Engineer: What is the target?

Analyst: It is a (2Fe-2S) ferredoxin domain-containing protein from Bacteroidota, possibly just one domain of it. The site spans helices, strands and loops, with a hydrophobic patch bordered by polar side chains and exposed backbone.

Engineer: The binder is an antibody Fv, with each chain numbered sequentially.

The target sequence is: MGTEKIPIVICLGSSCFSRGNRETLEVIKSYLKTKKIEDKVVFKGQLCTESCNKGPVIWINNQKFEAVTQNNVVSILNQALKSIL

The starting design is: VH: QVQLQQSGPGLVKPSQTLSLTCGISGDSITSSSGLWNWLRQSPSRGLEWLGRTFYSSKWYNDYAVSMKSRITINPDTSRNQFSLQLNSVTPEDTAVYYCARAGSSGPRHKPAGIDVWGRGTLVTVSS VL: QSVLTQPPSASGTPGQRVTISCSGSSSDVEGYNINWYQQVPGKPPKLLIYYNNYRPSGVSDRFSGSKSGTSASLAISGLQSEDEADYYCEAFDFWEIADVFGGGTKLTVL

Structure prediction before any mutation:
Amino acid sequence: MGTEKIPIVICLGSSCFSRGNRETLEVIKSYLKTKKIEDKVVFKGQLCTESCNKGPVIWINNQKFEAVTQNNVVSILNQALKSIL
Amino acid sequence: QVQLQQSGPGLVKPSQTLSLTCGISGDSITSSSGLWNWLRQSPSRGLEWLGRTFYSSKWYNDYAVSMKSRITINPDTSRNQFSLQLNSVTPEDTAVYYCARAGSSGPRHKPAGIDVWGRGTLVTVSS
Amino acid sequence: QSVLTQPPSASGTPGQRVTISCSGSSSDVEGYNINWYQQVPGKPPKLLIYYNNYRPSGVSDRFSGSKSGTSASLAISGLQSEDEADYYCEAFDFWEIADVFGGGTKLTVL
């Protein structure tokens, strides 16, 4: 329900990719597969902004999360995707 | 200025392993601004991305789905180079092979695409 | 997984504006960012447009990119004979963690 998938926006500039968003993307994909909600989300790329200098930034359903790492992203996903779990 | 120098044999027999090397000058293979790619191009398949290696706290490899069972890309930090090995080749693997860097250096609005390319190496797979 | 489709050929006369399309095979591609490459015969590809519509230093402002939904376009204004080349679009596939190229478009300047 709902006619729209929930956007997950990730910085994909190579400096952000090299600084940890590759690891984080893999954890996100595994989470979505395990919860069987891959078809309810859509990935969007975003040009690297000055915010990336302070750590990886991810937007989930238009909510910004900063300093996202492989160690905290599952907690963020549990919170941000609660309505579709 | 970043430059890439490719080397390796241009003729490989079917069922053998294709092996190429790409040397990097003007940048470090462990640079946080670079992803190190292999691609190939043939008349029948066009331009194909094969895979990459890069360093982010540890080494990562990403490979094209079609290549995962046959491909290995290895960094060599002591020589500042990276290699391509493609196992069990057939004549369909005949192509011009490119090594390339995807990355950026410096502040915002830098390229996120493949911005430095080697000259290419024609590899023919034939008996 | 994602497929990027381009017309195999395009043509124009000097001074014209031409466009080359790149369309995705699924709605997931709507969120992808598109890069464009120019390849003059006998040379490696050259990055022409990145991140849908940004030009690297040294690329003429006659080249512009745009994206809407699952479709992207490269536009070349004031077409010149040296624009005769192959043009490729490319995107990062988030699900496969892989780059995908379109089949390429051969542009002929008549």

Analyst: All structures here are models, and the effects on binding are estimates that no experiment has checked. Initially, light CDR-L3 covers the hydrophobic patch around target L12, L25 and F43, while the heavy chain meets target S14, F17, S18 and R22.

Engineer: Light F92, in CDR-L3, packs against target L12, F17 and L25. What does F to Y at position 92 do?

Analyst: Computed binding goes down sharply, and the mutant has no reliable pose. The added hydroxyl probably finds no polar partner among those hydrophobic residues.

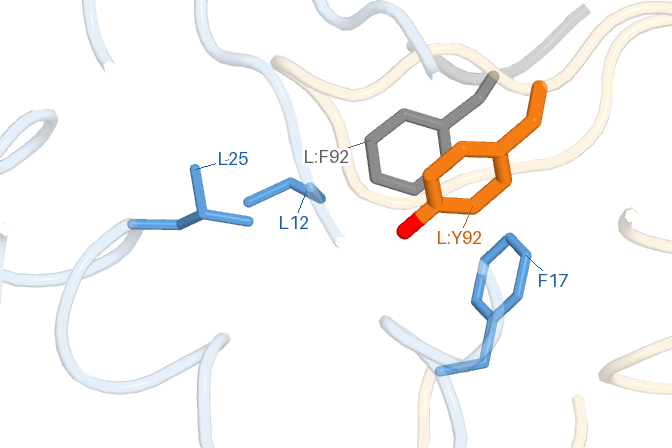
Light F to Y at position 92 with target L12, F17 and L25, showing the old side chain in gray, the new in orange and the target in blue. Only one of the repeated predictions is pictured each time, with dashes for its possible hydrogen bonds; the text counts only contacts that most of the models share.

Engineer: Light G31, in CDR-L1, forms a backbone-to-backbone hydrogen bond with target G45. How about G to W at position 31?

Analyst: The modelled interaction gets much weaker, with no dependable placement. Where backbones approach so closely, there may be no room for an indole.

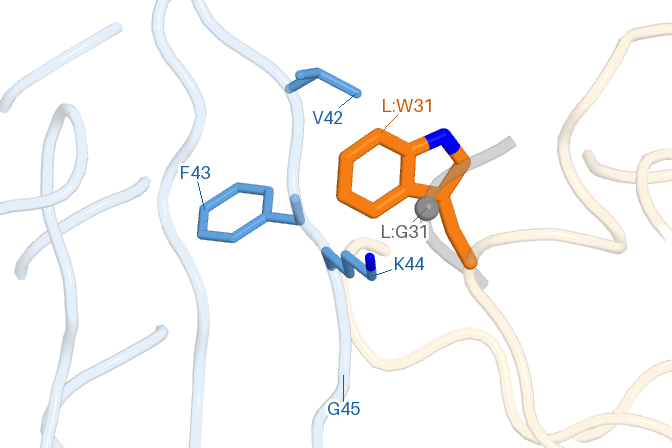
Light G to W at position 31, beside target V42 through G45.

Engineer: Suppose we combine heavy G to Y at position 103 with light D to Q at position 28. The CDR-H3 glycine grazes target S14, and the CDR-L1 aspartate grazes target K5 and F43.

Analyst: That is a far poorer predicted binder, and its pose is uncertain. Crowding by tyrosine or loss of the negative charge could be responsible.

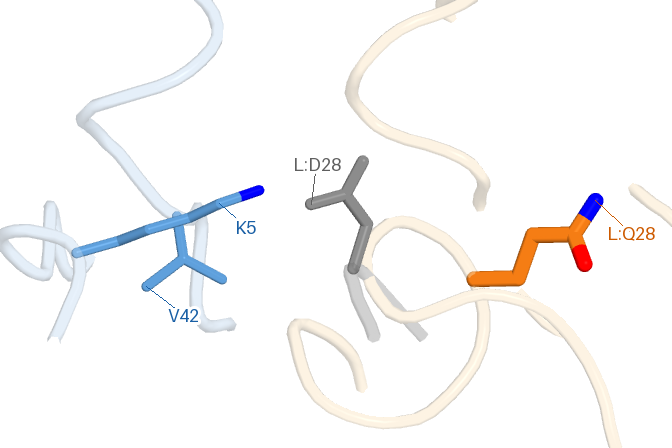
Light D to Q at position 28, overlaid on the earlier pose near target K5 and V42.

Engineer: And light D to M at position 28 alone, replacing that aspartate near target K5?

Analyst: It is inferior by the score, with no settled pose. Both replacements remove a charge near a lysine, which may matter, though such faint contacts explain little.

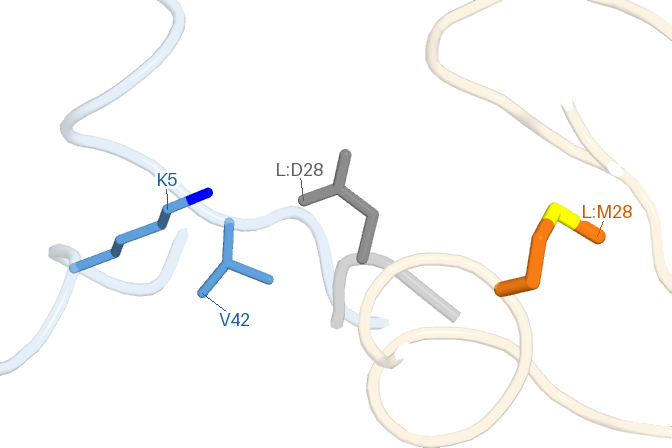
Light D to M at position 28, overlaid on the earlier pose near target K5 and V42.

Engineer: Heavy F54, in CDR-H2, rests on target F17 and R22. What about F to H at position 54, plus light G to T at position 31, the glycine bonded to target G45?

Analyst: Computed binding drops a long way, and no pose is convincing. Histidine offers less hydrophobic surface and threonine may crowd the backbone, but their effects cannot be separated.

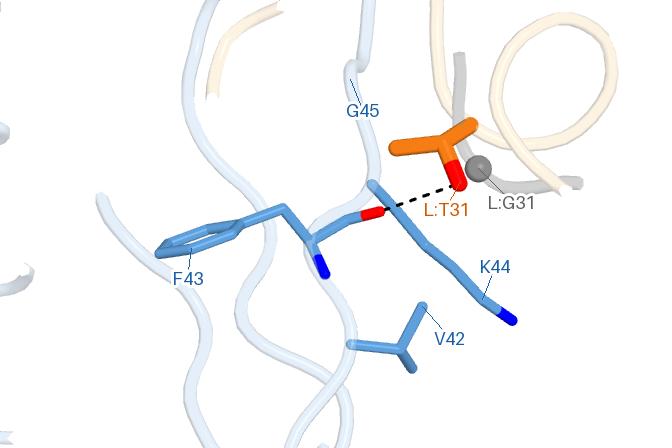
Light G to T at position 31, beside target V42 through G45.

Engineer: Heavy N61, also in CDR-H2, brushes target R22. Take N to K at position 61 with light G to R at position 31, again at the target G45 bond.

Analyst: The modelled interaction gets weaker, and placement is unclear. Lysine could repel target R22, or replacing the glycine could disturb the backbone pairing.

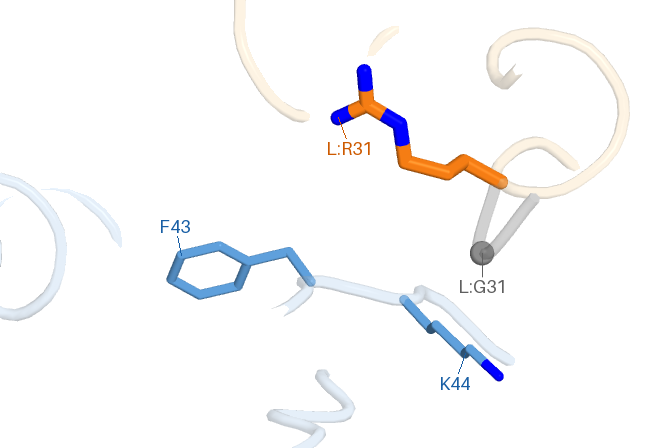
Light G to R at position 31, near target F43 and K44.

Engineer: Light F94, in CDR-L3, lies against target I10, L12, F43, K44 and G45. How does F to W at position 94 fare?

Analyst: It is greatly inferior by the score and has no trustworthy pose. The pocket seems to fit a phenyl ring too closely to accept a larger one.

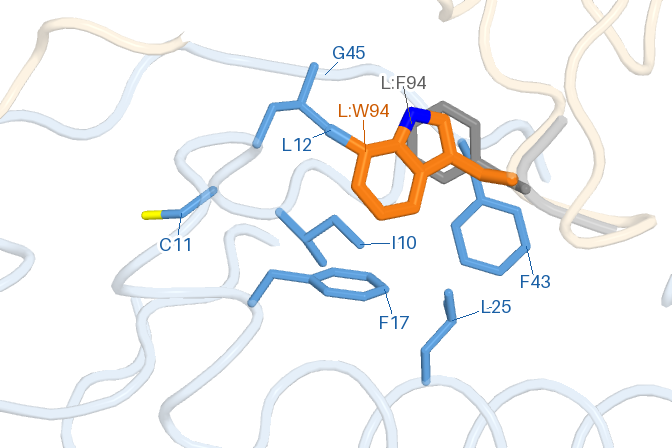
Light F to W at position 94, among target I10, L12, F17, L25 and F43.

Engineer: Light Y54, in CDR-L2, packs on target L47, and light F92 on target L12, F17 and L25. What follows from Y to M at position 54 with F to V at position 92?

Analyst: This is a much poorer predicted binder, without a clear pose. Valine may underfill the space that phenylalanine occupies, although the ring lost beside target L47 could also contribute.

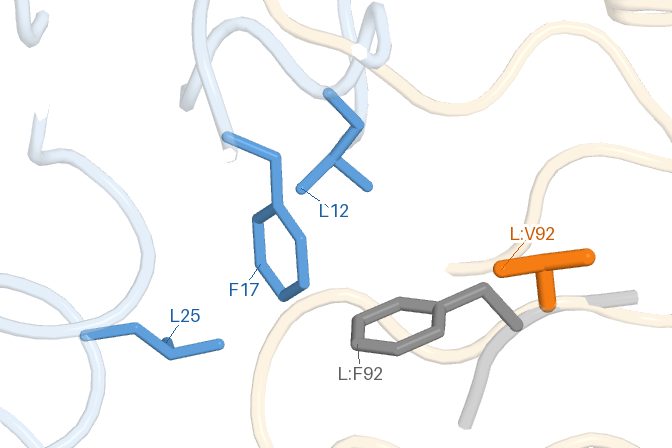
Light F to V at position 92, overlaid on the earlier pose with target L12, F17 and L25.

Engineer: Now consider light Y to F at position 54, on target L47, and light F to L at position 94, in the pocket by target L12 and F43.

Analyst: Computed binding goes down, and the pose is unresolved. Leucine may fill the pocket less well, or the tyrosine hydroxyl may matter.

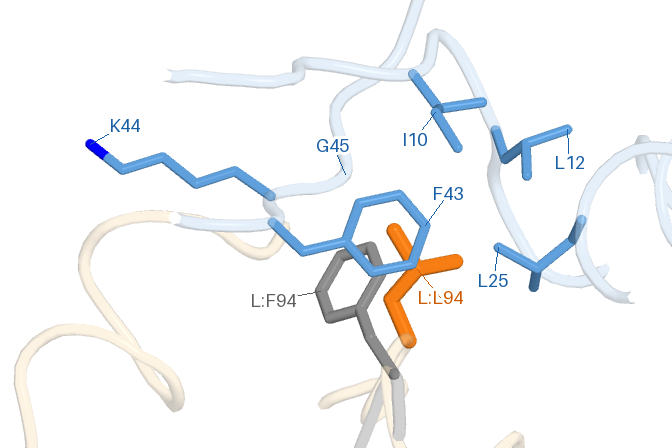
Light F to L at position 94, among target I10, L12, L25 and F43.

Engineer: Heavy R108, in CDR-H3, has no consistent target contact. What happens with R to F at position 108?

Analyst: The modelled interaction gets far weaker, with no reliable placement. The contacts do not explain this; the loop's shape might change.

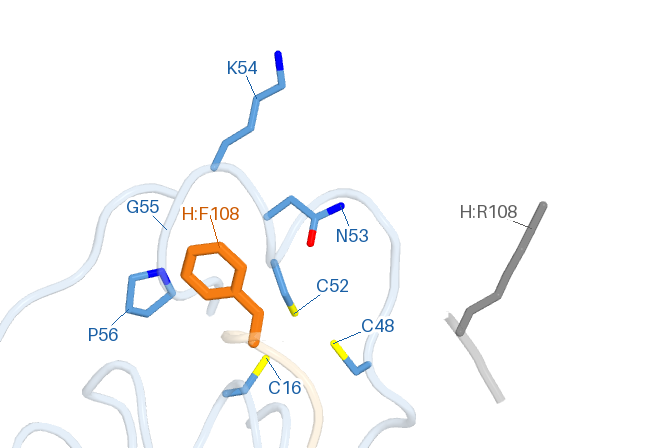
Heavy R to F at position 108, overlaid on the earlier pose near target C16, C48 and C52 through P56.

Engineer: Heavy S56, in CDR-H2, touches target S18 and hydrogen bonds to its backbone, while heavy G103 grazes target S14. How about S to L at position 56 with G to D at position 103?

Analyst: The pair is far inferior by the score, and its pose is doubtful. Leucine cannot make serine's side-chain hydrogen bond, and aspartate could constrain CDR-H3. Either might be the cause.

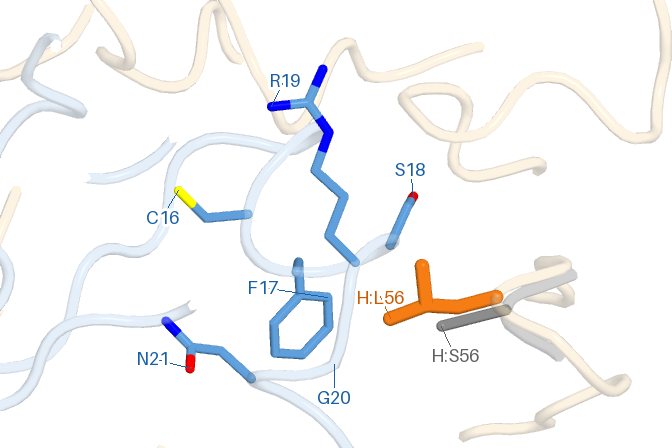
Heavy S to L at position 56, overlaid on the earlier pose beside target C16 through N21.

Engineer: Heavy H109, in CDR-H3, makes no lasting target contact. What does H to D at position 109 do?

Analyst: Computed binding goes up, so this mutant replaces the starting design as the running best. The aspartate just reaches target C48, and heavy Y60 loses its packing on target E23. Those changes hardly explain the gain, though a small hydrogen-bond acceptor may suit this polar edge.

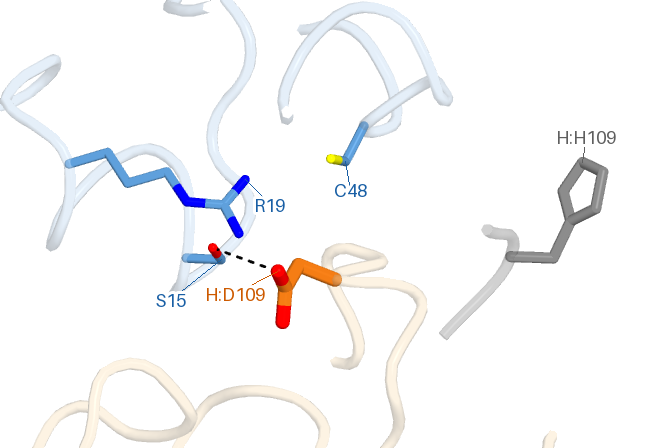
Heavy H to D at position 109 near target S15, R19 and C48, with the previous binder overlaid on the new pose.

Engineer: On that background, take light F to W at position 94, in the pocket by target L12 and F43, with light I to G at position 97. The isoleucine packs against target R22, L25, E26 and K29.

Analyst: The modelled interaction gets much weaker, with no credible pose. Glycine removes a broad packing surface, but this tryptophan already fares badly alone, so glycine's share is unknown.

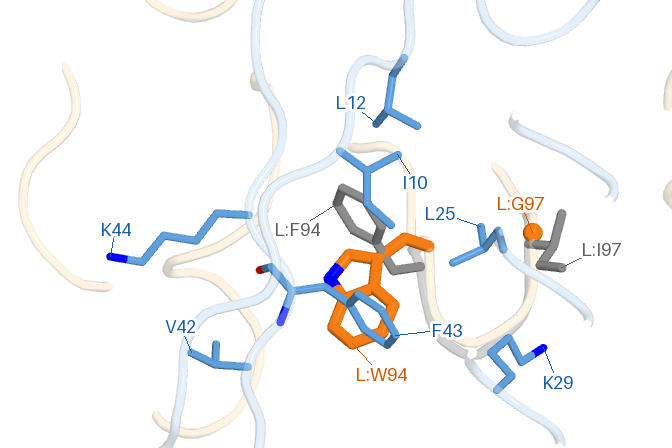
Light F to W at position 94 and I to G at position 97, overlaid on the earlier pose with target I10, L12, L25, K29 and F43.

Engineer: In CDR-H3 of the running best, heavy P111 packs on target L47, and heavy A112 has no regular contact. What about P to G at position 111 with A to L at position 112?

Analyst: This is a far better predicted binder and becomes the running best, retaining heavy D109. The glycine skims target L12, G13, S14 and L47, and the leucine packs on target F17. Heavy S33 gains packing on target S14, heavy F54 on target S18, and heavy S32 a backbone hydrogen bond to target S18. Heavy S56 loses a bond to the target F17 backbone.

Glycine may let the loop settle while leucine extends the hydrophobic cluster, but neither mutation is assessed alone.

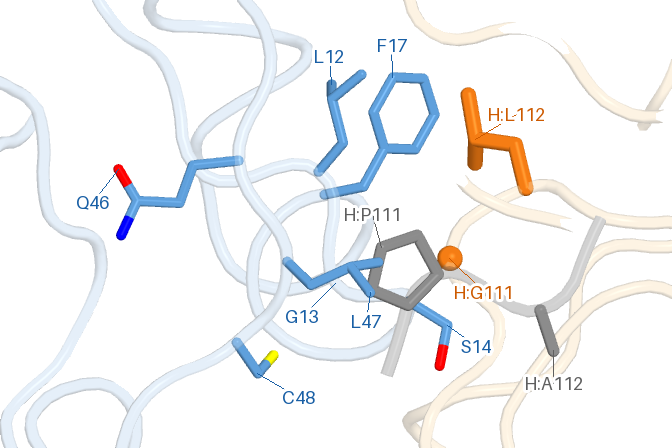
Heavy P to G at position 111 and A to L at position 112, with target L12, G13, S14, F17 and L47.

Engineer: Light S27, in CDR-L1, brushes target K5. How does S to D at position 27 compare?

Analyst: Computed binding is essentially unchanged, so the running best stays. The aspartate makes no steady contact, despite the nearby lysine. Heavy D62 gains packing on target R22 and light N33 bonds to the target G45 backbone, while heavy S33 loses packing on target S14. The position may be too peripheral to matter.

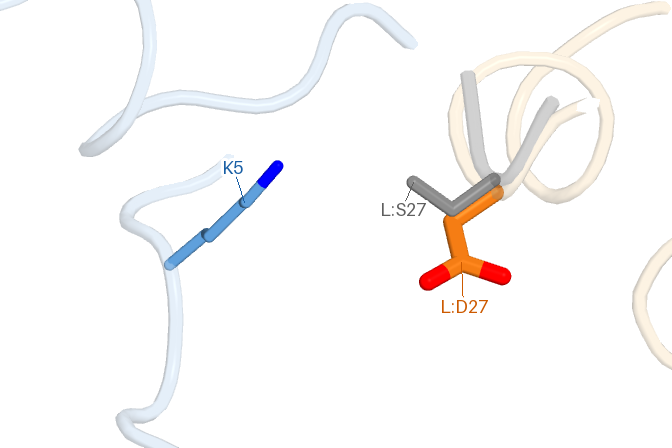
Light S to D at position 27, near target K5.

Engineer: And light G to S at position 31, at the backbone bond with target G45?

Analyst: It is inferior to the running best by the score. Serine hydrogen bonds to the target F43 backbone instead, and light N33 gains a bond to the target G45 backbone. Every mutant replacing this glycine fares worse, suggesting that even a small side chain disturbs the close pairing.

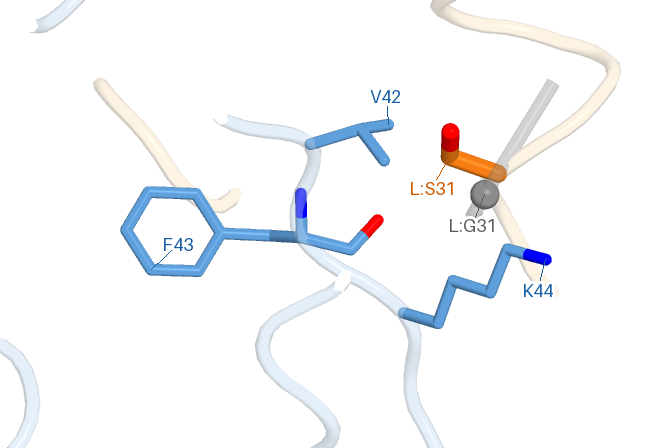
Light G to S at position 31, beside target V42, F43 and K44.

Engineer: Which design is best overall?

Analyst: The one carrying heavy D109, G111 and L112. It is a far better predicted binder than the start, with a moderately confident interface. In this model, heavy D109 packs on target G13 and hydrogen bonds to target S14.

Its sequence is: VH: QVQLQQSGPGLVKPSQTLSLTCGISGDSITSSSGLWNWLRQSPSRGLEWLGRTFYSSKWYNDYAVSMKSRITINPDTSRNQFSLQLNSVTPEDTAVYYCARAGSSGPRDKGLGIDVWGRGTLVTVSS VL: QSVLTQPPSASGTPGQRVTISCSGSSSDVEGYNINWYQQVPGKPPKLLIYYNNYRPSGVSDRFSGSKSGTSASLAISGLQSEDEADYYCEAFDFWEIADVFGGGTKLTVL

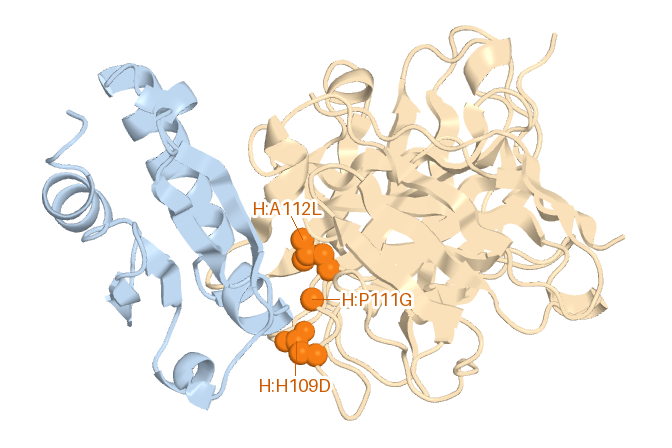
The final complex, with the target pale blue, the binder pale orange and side chains that differ from the start as orange spheres.

Engineer: So what does this target want from a binder?

Analyst: The predictions favor phenylalanine at light 92 and 94 against the hydrophobic patch, and glycine at light 31 beside target G45. In CDR-H3, they favor aspartate at heavy 109 and the glycine-leucine pair at heavy 111 and 112, with leucine reaching target F17.

Hydrophobic light W95 and I97, aromatic light Y51, Y54 and heavy F54, the heavy S56 hydrogen bond, and the salt bridge from heavy D62 to target R22 also carry the modelled interface, though none is probed alone. The predictions argue against a hydroxyl at light 92, extra bulk at light 94, side chains at light 31, and hydrophobic replacements for light D28 or heavy R108.